Designing a nanobody against a Streptomyces DUF6262 protein

A leucine on a helix, with arginines close by on either side, marks this site on a DUF6262 family protein from Streptomyces. The binder is a nanobody of 121 residues. All structures and binding effects described here are computed, and none has been measured.

The target sequence, which may be one domain of the protein: MTSSSQRTAQALRARSQRTEAGLVRIKSVVDQLAKSGAPITVAAVARQADVSRTFLYEHAEARNLVAEAILRARGLRARTDQPSTTRWRRPGVNAHSTPRRP

The starting nanobody: QVQLVESGGGLVQAGGSLRLSCAASGFTSSSLFIAWYRQAPGKEREWVAAIRPGDGSTRYADSVKGRFTISRDNAKNTVYLQMNSLKPEDTAVYYCNVVNEGLSDNDIDYWGQGTQVTVSA

Predicted structure:
Amino acid sequence: MTSSSQRTAQALRARSQRTEAGLVRIKSVVDQLAKSGAPITVAAVARQADVSRTFLYEHAEARNLVAEAILRARGLRARTDQPSTTRWRRPGVNAHSTPRRP
Amino acid sequence: QVQLVESGGGLVQAGGSLRLSCAASGFTSSSLFIAWYRQAPGKEREWVAAIRPGDGSTRYADSVKGRFTISRDNAKNTVYLQMNSLKPEDTAVYYCNVVNEGLSDNDIDYWGQGTQVTVSA
Repeated sequence: MTSSSQRTAQALRARSQRTEAGLVRIKSVVDQLAKSGAPITVAAVARQADVSRTFLYEHAEARNLVAEAILRARGLRARTDQPSTTRWRRPGVNAHSTPRRP
Repeated sequence: QVQLVESGGGLVQAGGSLRLSCAASGFTSSSLFIAWYRQAPGKEREWVAAIRPGDGSTRYADSVKGRFTISRDNAKNTVYLQMNSLKPEDTAVYYCNVVNEGLSDNDIDYWGQGTQVTVSA
């Protein structure tokens, strides 16, 4: 009889459905964050999509979804002729793009 | 700090090929991508391709899959974008940059001059 094979197939299908549901929530969250201009981080996605951080780090498709969203959002930031980062350690020439001058 | 310099752009006819280079040094984080972006006149800058130096994995925008290949030569600290089967729609200024996967503030928010790619019909 195929009863044992049927139970195994049902278990695999149920796990696949939970994974698919989690991926759908992740897609929705990263899209919402991108549209609002909010930072896309693993912590924000885990909280808002109700998925574990472990799932986001270890499940390849989940990690890829977040990574690609970050890559795309990065391109939509400020123009190259207006440096906006203080993380540059070398050139002080662009540091004045920072705090408001007195 | 990390320095990124783009080169290799030029004029090429449709169907042709170009190889862009991004000289990059100082990378120590496995959570960073080195990525190529492009910006055509009047359009927003769009992501093209990325490589994660930590594990060598690559990602591509749908518009370039199968035509573009990103790779890294660790010995030269250089990331390449091989562009084959070029189309006029690929005409843009191409930039490389470092992108964090959302785990730290090691991003470089400064964009260089880029390298011009022009594909004639």

Numbering runs sequentially along each chain and follows no antibody scheme. That leucine is the target's Leu71, and at the start the binder's Phe33, Tyr37, Trp47, Ala50 and Val99 gather around it. The target's Arg63, Arg74 and Arg77 pair with acidic side chains from the binder's CDR3 loop. Each trial makes one edit to the parent, the best design so far, and is compared with it.

Trial 1 changes the binder's Pro53 to Thr in CDR2, where the proline makes no steady contact with the target. Predicted binding is improved, and the edit is carried forward. The threonine makes no steady contact either, and the binder's Asp109 loses its salt bridge to the target's Arg74. The contacts do not explain the gain, though removing proline may let the loop settle differently.

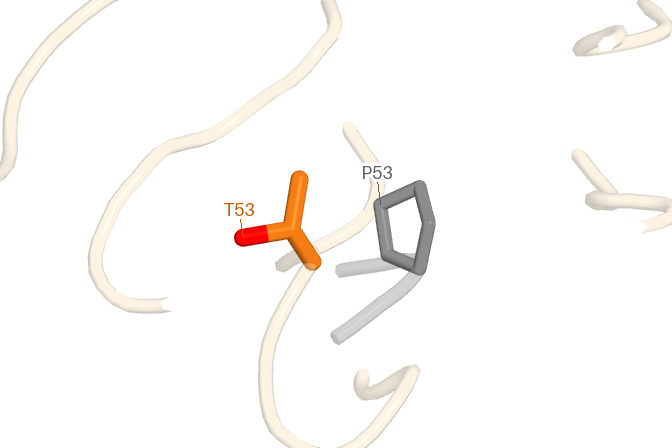
Pro53 to Thr, with the old side chain gray and the new one orange; target residues, blue in these close-ups, are too distant to appear here. Each close-up shows one of several predicted models, with close polar atoms joined by dashes; the text follows the consensus of the predictions, so the two can differ.

Trial 2 takes the binder's Val99 to Asp in CDR3. The valine rests against the target's Leu71. The result is a large predicted loss, and the parent stays. The variant cannot be placed on the target with confidence, so its contacts are unknown. Burying a charge against a leucine is probably costly, even with arginines nearby.

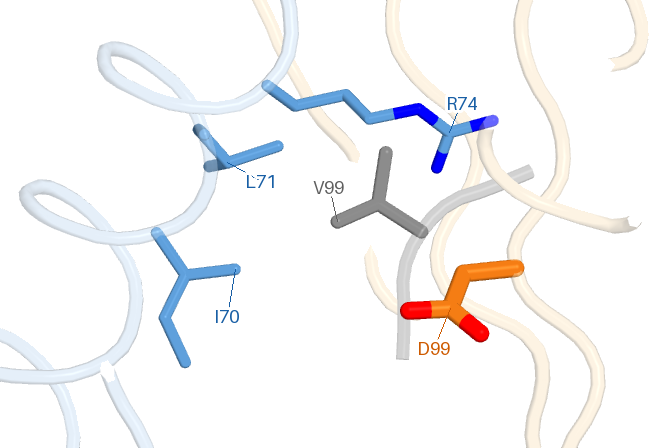
Val99 to Asp, laid onto the parent's pose, with the target's Ile70, Leu71 and Arg74.

In trial 3 the edit is Phe33 to Tyr, in the binder's CDR1, where the ring lies against the target's Ala67 and Leu71. The predicted effect is negative. Tyrosine keeps both contacts, but the pose shifts and the binder's Arg52 stops packing against the target's Arg63. The added hydroxyl may be awkward to accommodate in this parent.

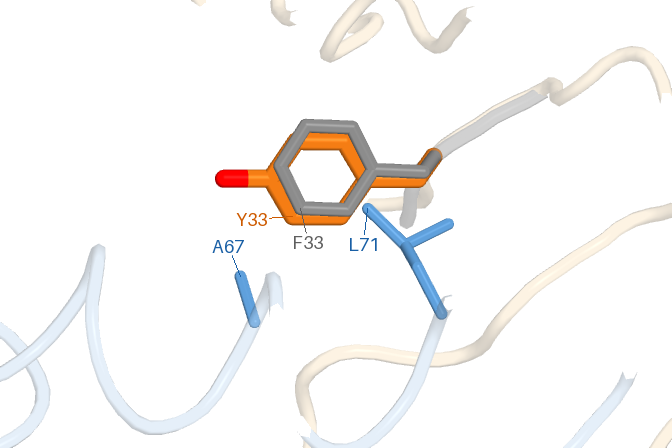
Phe33 to Tyr beside the target's Ala67 and Leu71, with the parent laid onto the new pose.

Trial 4 changes Arg52 to Leu in CDR2. This binder arginine lies against the target's Arg63, despite their like charges, and hydrogen bonds to Asn64. Predicted binding is reduced. The nanobody adopts a different pose, with the leucine touching Asn64. The arginine's reach and hydrogen bonding may be worth more than any repulsion costs.

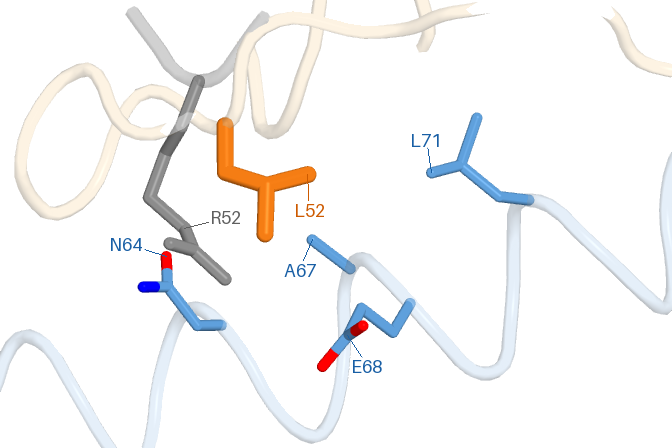
Arg52 to Leu with the target's Asn64, Ala67, Glu68 and Leu71, the parent laid onto the new pose.

Trial 5 changes the binder's Val99 to Leu, again replacing the valine that touches the target's Leu71. The edit is predicted to be helpful, and the new parent carries both Thr53 and Leu99. The leucine spans the target's Ala67, Ile70 and Leu71, and its extra length likely covers this nonpolar patch better. As the pose shifts, the binder's Phe33 moves from Leu71 to the target's Arg63, its Ala35 replaces Ala50 against Leu71, and its Ser57 hydrogen bonds to the target's Asn64.

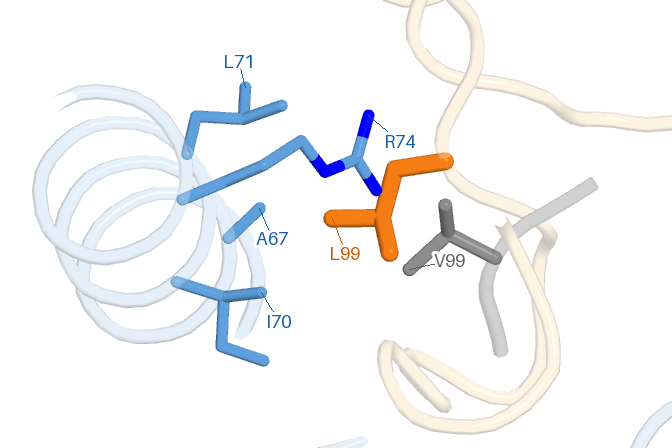
Val99 to Leu among the target's Ala67, Ile70, Leu71 and Arg74.

Trial 6 is Asn100 to Glu, at a CDR3 position with no lasting target contact. Predicted binding is reduced. The glutamate finds no partner either, while the pose shifts and the binder's Leu103 picks up the target's Ala67. These contacts offer no clear cause for the loss.

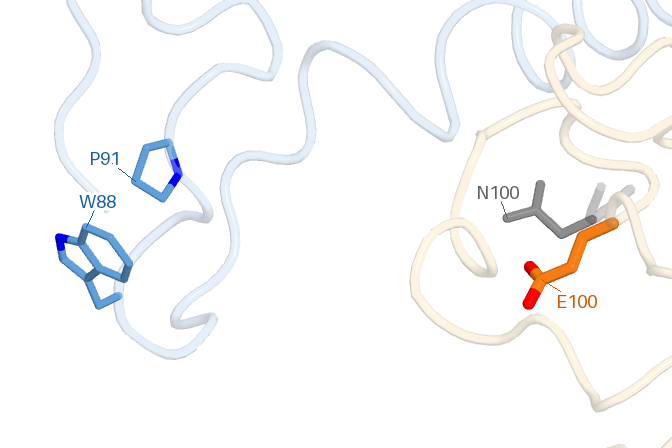
Asn100 to Glu near the target's Trp88 and Pro91.

Trial 7 changes the binder's Phe33 to Ile. In this parent the ring lies against the target's Arg63 and Ala67. The predicted effect is strongly negative. Isoleucine touches Leu71 instead, and the binder's Leu99 loses Ala67 while its Ser57 loses the bond to the target's Asn64. New polar contacts form elsewhere, but a compact, branched side chain seems unable to replace the flat ring.

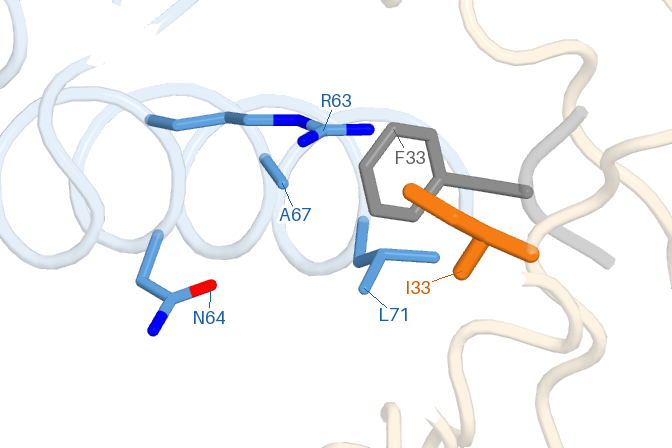
Phe33 to Ile with the target's Arg63, Asn64, Ala67 and Leu71.

In trial 8 the binder's Gly102, which only brushes the target's Val42 and Tyr57, becomes Pro. The outcome is a predicted loss. Proline just grazes Tyr57, and the binder's Asp105 loses its salt bridge to the target's Arg74. Proline's constrained backbone may bend CDR3 out of its preferred shape.

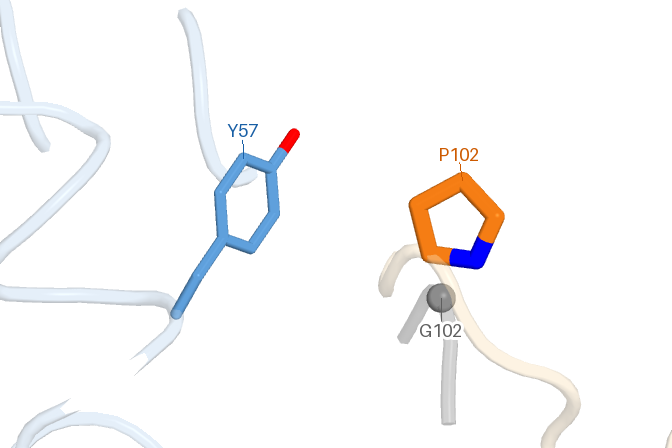
Gly102 to Pro beside the target's Tyr57.

Trial 9 shortens the binder's Leu103 to Val, at a CDR3 position that meets the target's Val42 and Val66. Predicted binding is greatly reduced. The valine keeps both partners and adds Arg63 and Ala67, but the pose shifts and the binder's Asp105 leaves the target's Ile70. A shorter side chain may have to pull the loop out of place to reach the patch, so more neighbors need not mean a better fit.

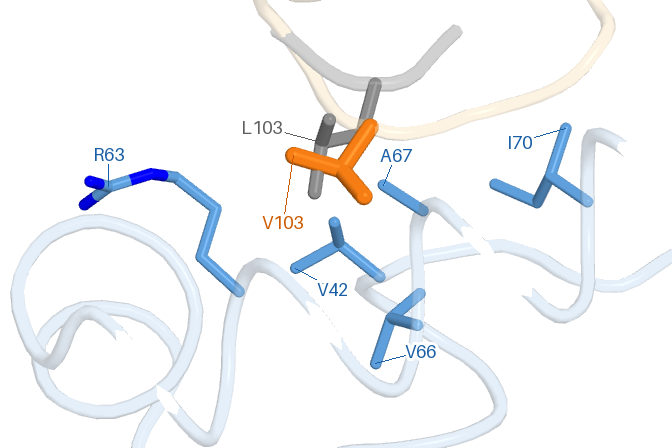
Leu103 to Val among the target's Val42, Arg63, Val66, Ala67 and Ile70.

Trial 10 changes the binder's Gly102 to Lys, where glycine lightly touches the target's Val42 and Tyr57. Predicted binding is essentially unchanged, and the parent is kept. The pose shifts, but lysine makes the same faint contacts, which suggests that its long side chain can point toward solvent.

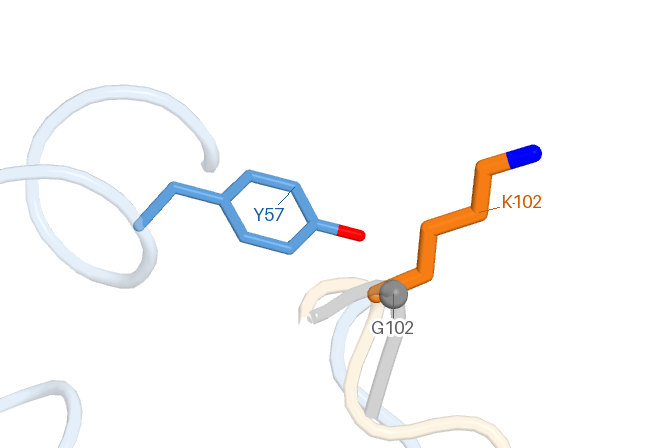
Gly102 to Lys beside the target's Tyr57, with the parent laid onto the new pose.

Trial 11 takes the binder's Phe33 to Leu, replacing the ring that lies on the target's Arg63 and Ala67. A large predicted loss follows. Like isoleucine, leucine settles on Leu71 instead. The binder's Ala35 loses Leu71, and its Val98 loses a backbone hydrogen bond to the target's Arg74. Nonpolar character alone appears insufficient here, and the aromatic shape probably matters.

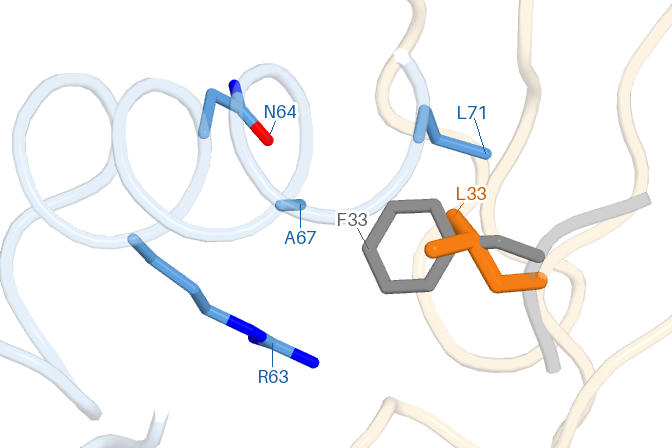
Phe33 to Leu with the target's Arg63, Asn64, Ala67 and Leu71.

Trial 12 is Asp107 to Tyr in CDR3, where the aspartate sits against Gly92 in a target loop. The edit is predicted to be harmful. Tyrosine holds no steady contact, although the shifted pose gives the binder's Glu44 a salt bridge to the target's Arg79. A small acidic residue may suit this arginine-rich region better than a bulky ring.

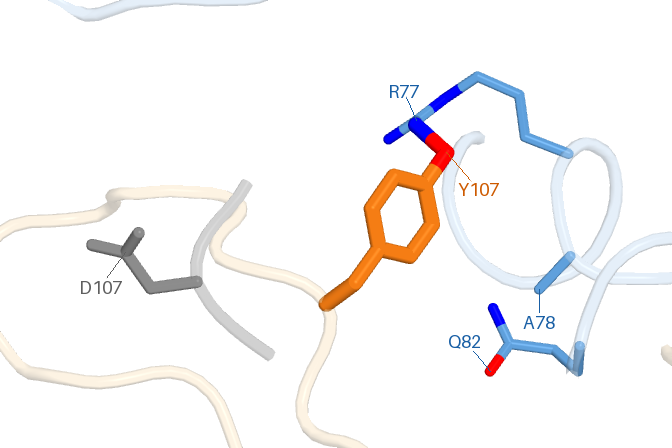
Asp107 to Tyr near the target's Arg77, Ala78 and Gln82, with the parent laid onto the new pose.

Trial 13 changes the binder's Leu103 to Asp, at its contact with the target's Val42 and Val66. Predicted binding falls sharply. The aspartate has no steady partner, and the binder's Asp105 loses the target's Ile70 and its salt bridges to Arg74 and Arg77. Leucine probably anchors this stretch of CDR3, which a short, charged side chain cannot do on a nonpolar patch.

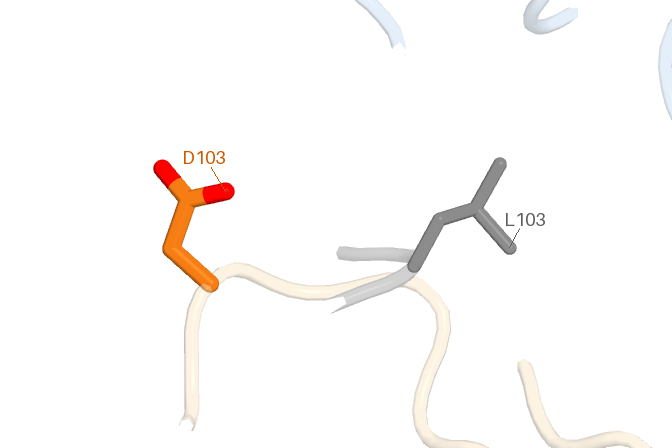
Leu103 to Asp, with the parent laid onto the new pose and no target residue near enough to draw.

Trial 14 repeats Phe33 to Tyr, now in the Leu99 parent, where the binder's ring meets the target's Arg63 and Ala67. The edit is predicted to be harmless but no better, so Phe33 stays. Tyrosine keeps Ala67 and hydrogen bonds to the target's Asn64. That bond, absent in trial 3, may offset the cost of the hydroxyl. The same edit can fare differently once a neighbor has changed.

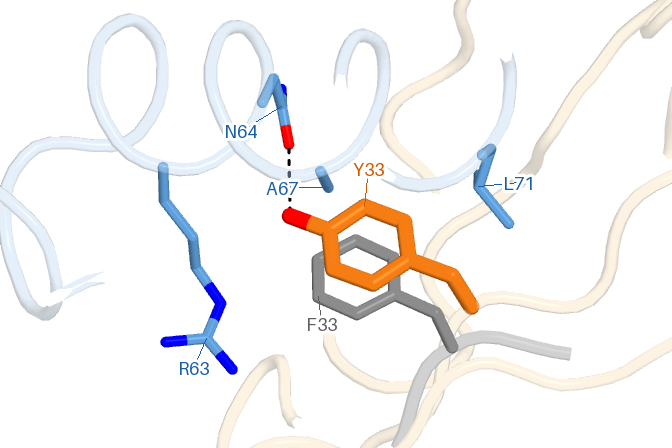
Phe33 to Tyr in the Leu99 parent, with the target's Arg63, Asn64, Ala67 and Leu71.

In trial 15 the edit is Asn97 to Phe at the base of CDR3, where the asparagine just reaches the target's Arg74. It is predicted to be very harmful. The ring presses against Leu71 and Arg74, while the binder's Val98 and Trp111 both lose their hold on Arg74. The added bulk likely crowds that arginine out of its existing contacts.

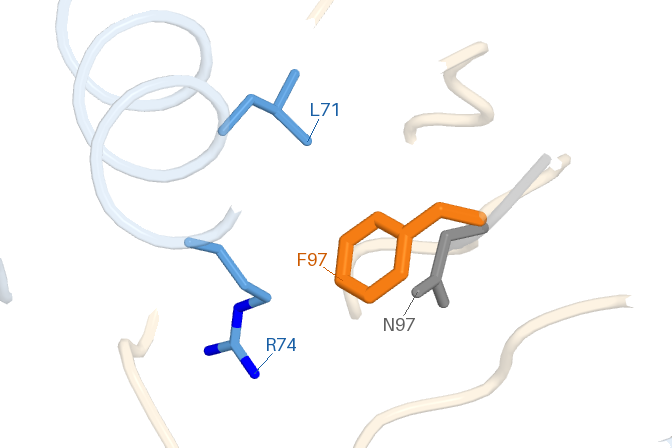
Asn97 to Phe with the target's Leu71 and Arg74, the parent laid onto the new pose.

Trial 16 changes the binder's Tyr110 to Glu at the end of CDR3. The tyrosine lies against Thr86 in a target loop. Predicted binding is much reduced. Glutamate makes no steady contact, and across the interface the binder's Phe33, Ala35 and Trp47 lose the target's Arg63, Leu71 and Glu68, respectively. Such distant changes suggest that the tyrosine helps set the overall pose.

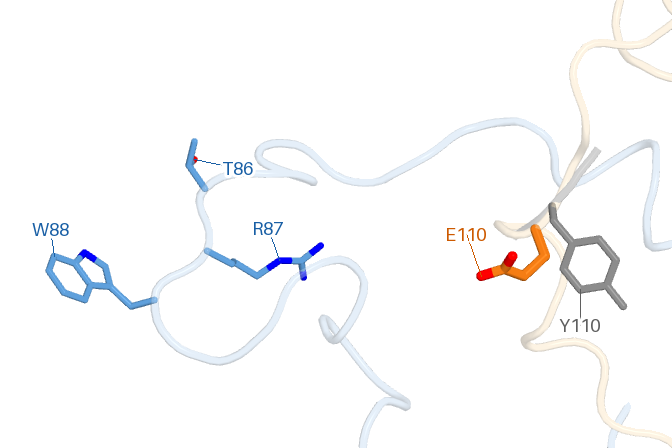
Tyr110 to Glu near the target's Thr86, Arg87 and Trp88.

Trial 17 takes the binder's Ser104 to Phe, at a CDR3 position without a steady target contact. The predicted loss is large. The ring reaches the target's Val42, Tyr57, Ala67 and Ile70, but the binder's Leu103 loses Val42 and Val66, and its Asp105 loses Ile70. The phenylalanine seems to compete for a surface that its neighbors already serve well.

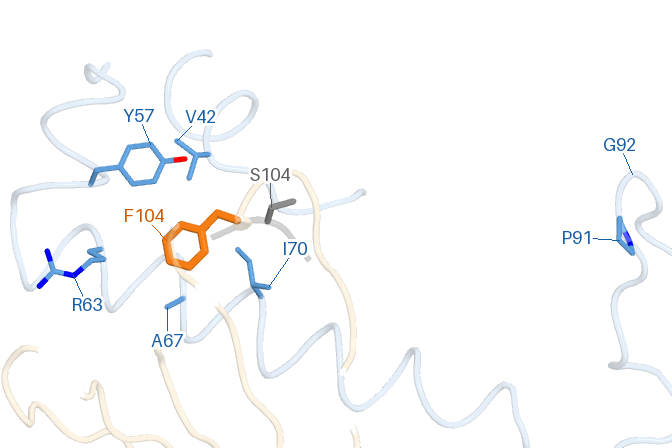
Ser104 to Phe among target residues including Val42, Tyr57, Ala67 and Ile70.

Trial 18 trims the binder's Leu99 to Ala, where the leucine covers the target's Ala67, Ile70 and Leu71. The predicted effect is strongly negative. Alanine only skims Arg74, and the binder's Phe33 and Ala35 lose the contacts they gained in trial 5. Alongside the valine and aspartate results, this suggests that the position needs both length and nonpolar character.

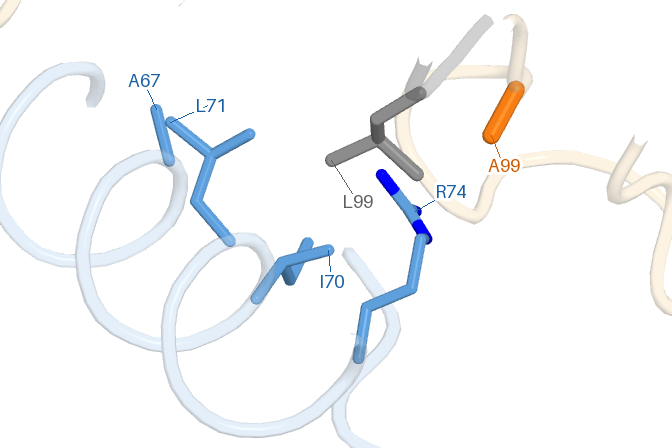
Leu99 to Ala with the target's Ala67, Ile70, Leu71 and Arg74.

Trial 19 changes the binder's Gly102 to Ala, where glycine makes glancing contact with the target's Val42 and Tyr57. Predicted binding is about the same, and the parent is kept. The pose shifts and the alanine backbone hydrogen bonds to Tyr57, without evident benefit. The position seems to accept a side chain provided the backbone is not constrained as it is by proline.

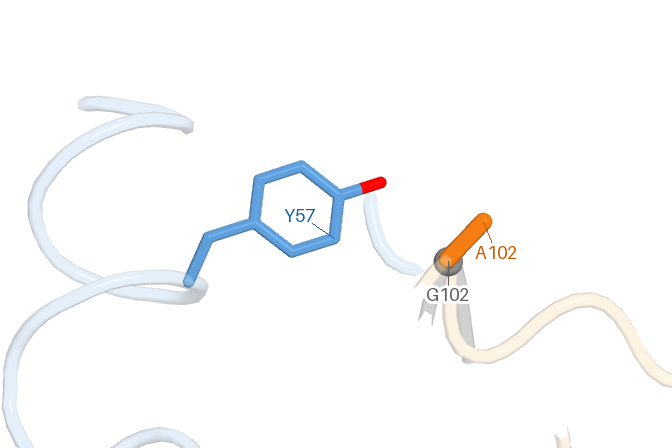
Gly102 to Ala beside the target's Tyr57, with the parent laid onto the new pose.

The best design overall is the one from trial 5, carrying Pro53 to Thr and Val99 to Leu. It shows a large predicted gain over the start, though confidence in its modelled interface is only moderate.

Its sequence: QVQLVESGGGLVQAGGSLRLSCAASGFTSSSLFIAWYRQAPGKEREWVAAIRTGDGSTRYADSVKGRFTISRDNAKNTVYLQMNSLKPEDTAVYYCNVLNEGLSDNDIDYWGQGTQVTVSA

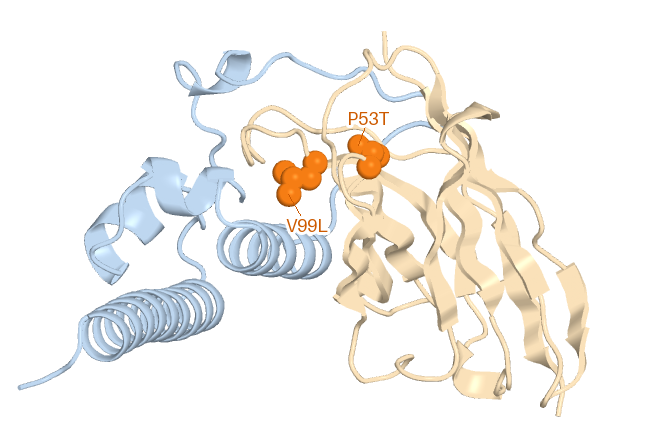
The final complex, with the target pale blue, the binder pale orange and the side chains of Thr53 and Leu99 as orange spheres.

The predictions favor a binder that covers this target's nonpolar patches with closely fitted side chains. Leucine is preferred at binder position 99, over the target's Ala67, Ile70 and Leu71, and at 103, against Val42 and Val66. Position 33 calls for an aromatic ring, Phe or, alongside Leu99, Tyr. The binder's Arg52, Asp107 and Tyr110 are each preferred to the one replacement tried, and Thr is preferred to Pro at 53. The model also places the binder's Tyr37 and Trp47 against Leu71, its Asp55 with the target's Arg63, and its Asp105 with Arg74 and Arg77, although no trial edits these positions.

The predictions argue against shorter or acidic side chains at binder positions 99 and 103, Ile or Leu at 33, and bulky rings at 97 and 104 that displace existing contacts. Position 102 tolerates Ala or Lys but not Pro. Despite the target's many arginines, none of the added acidic residues, at 99, 100, 103 or 110, is predicted to help.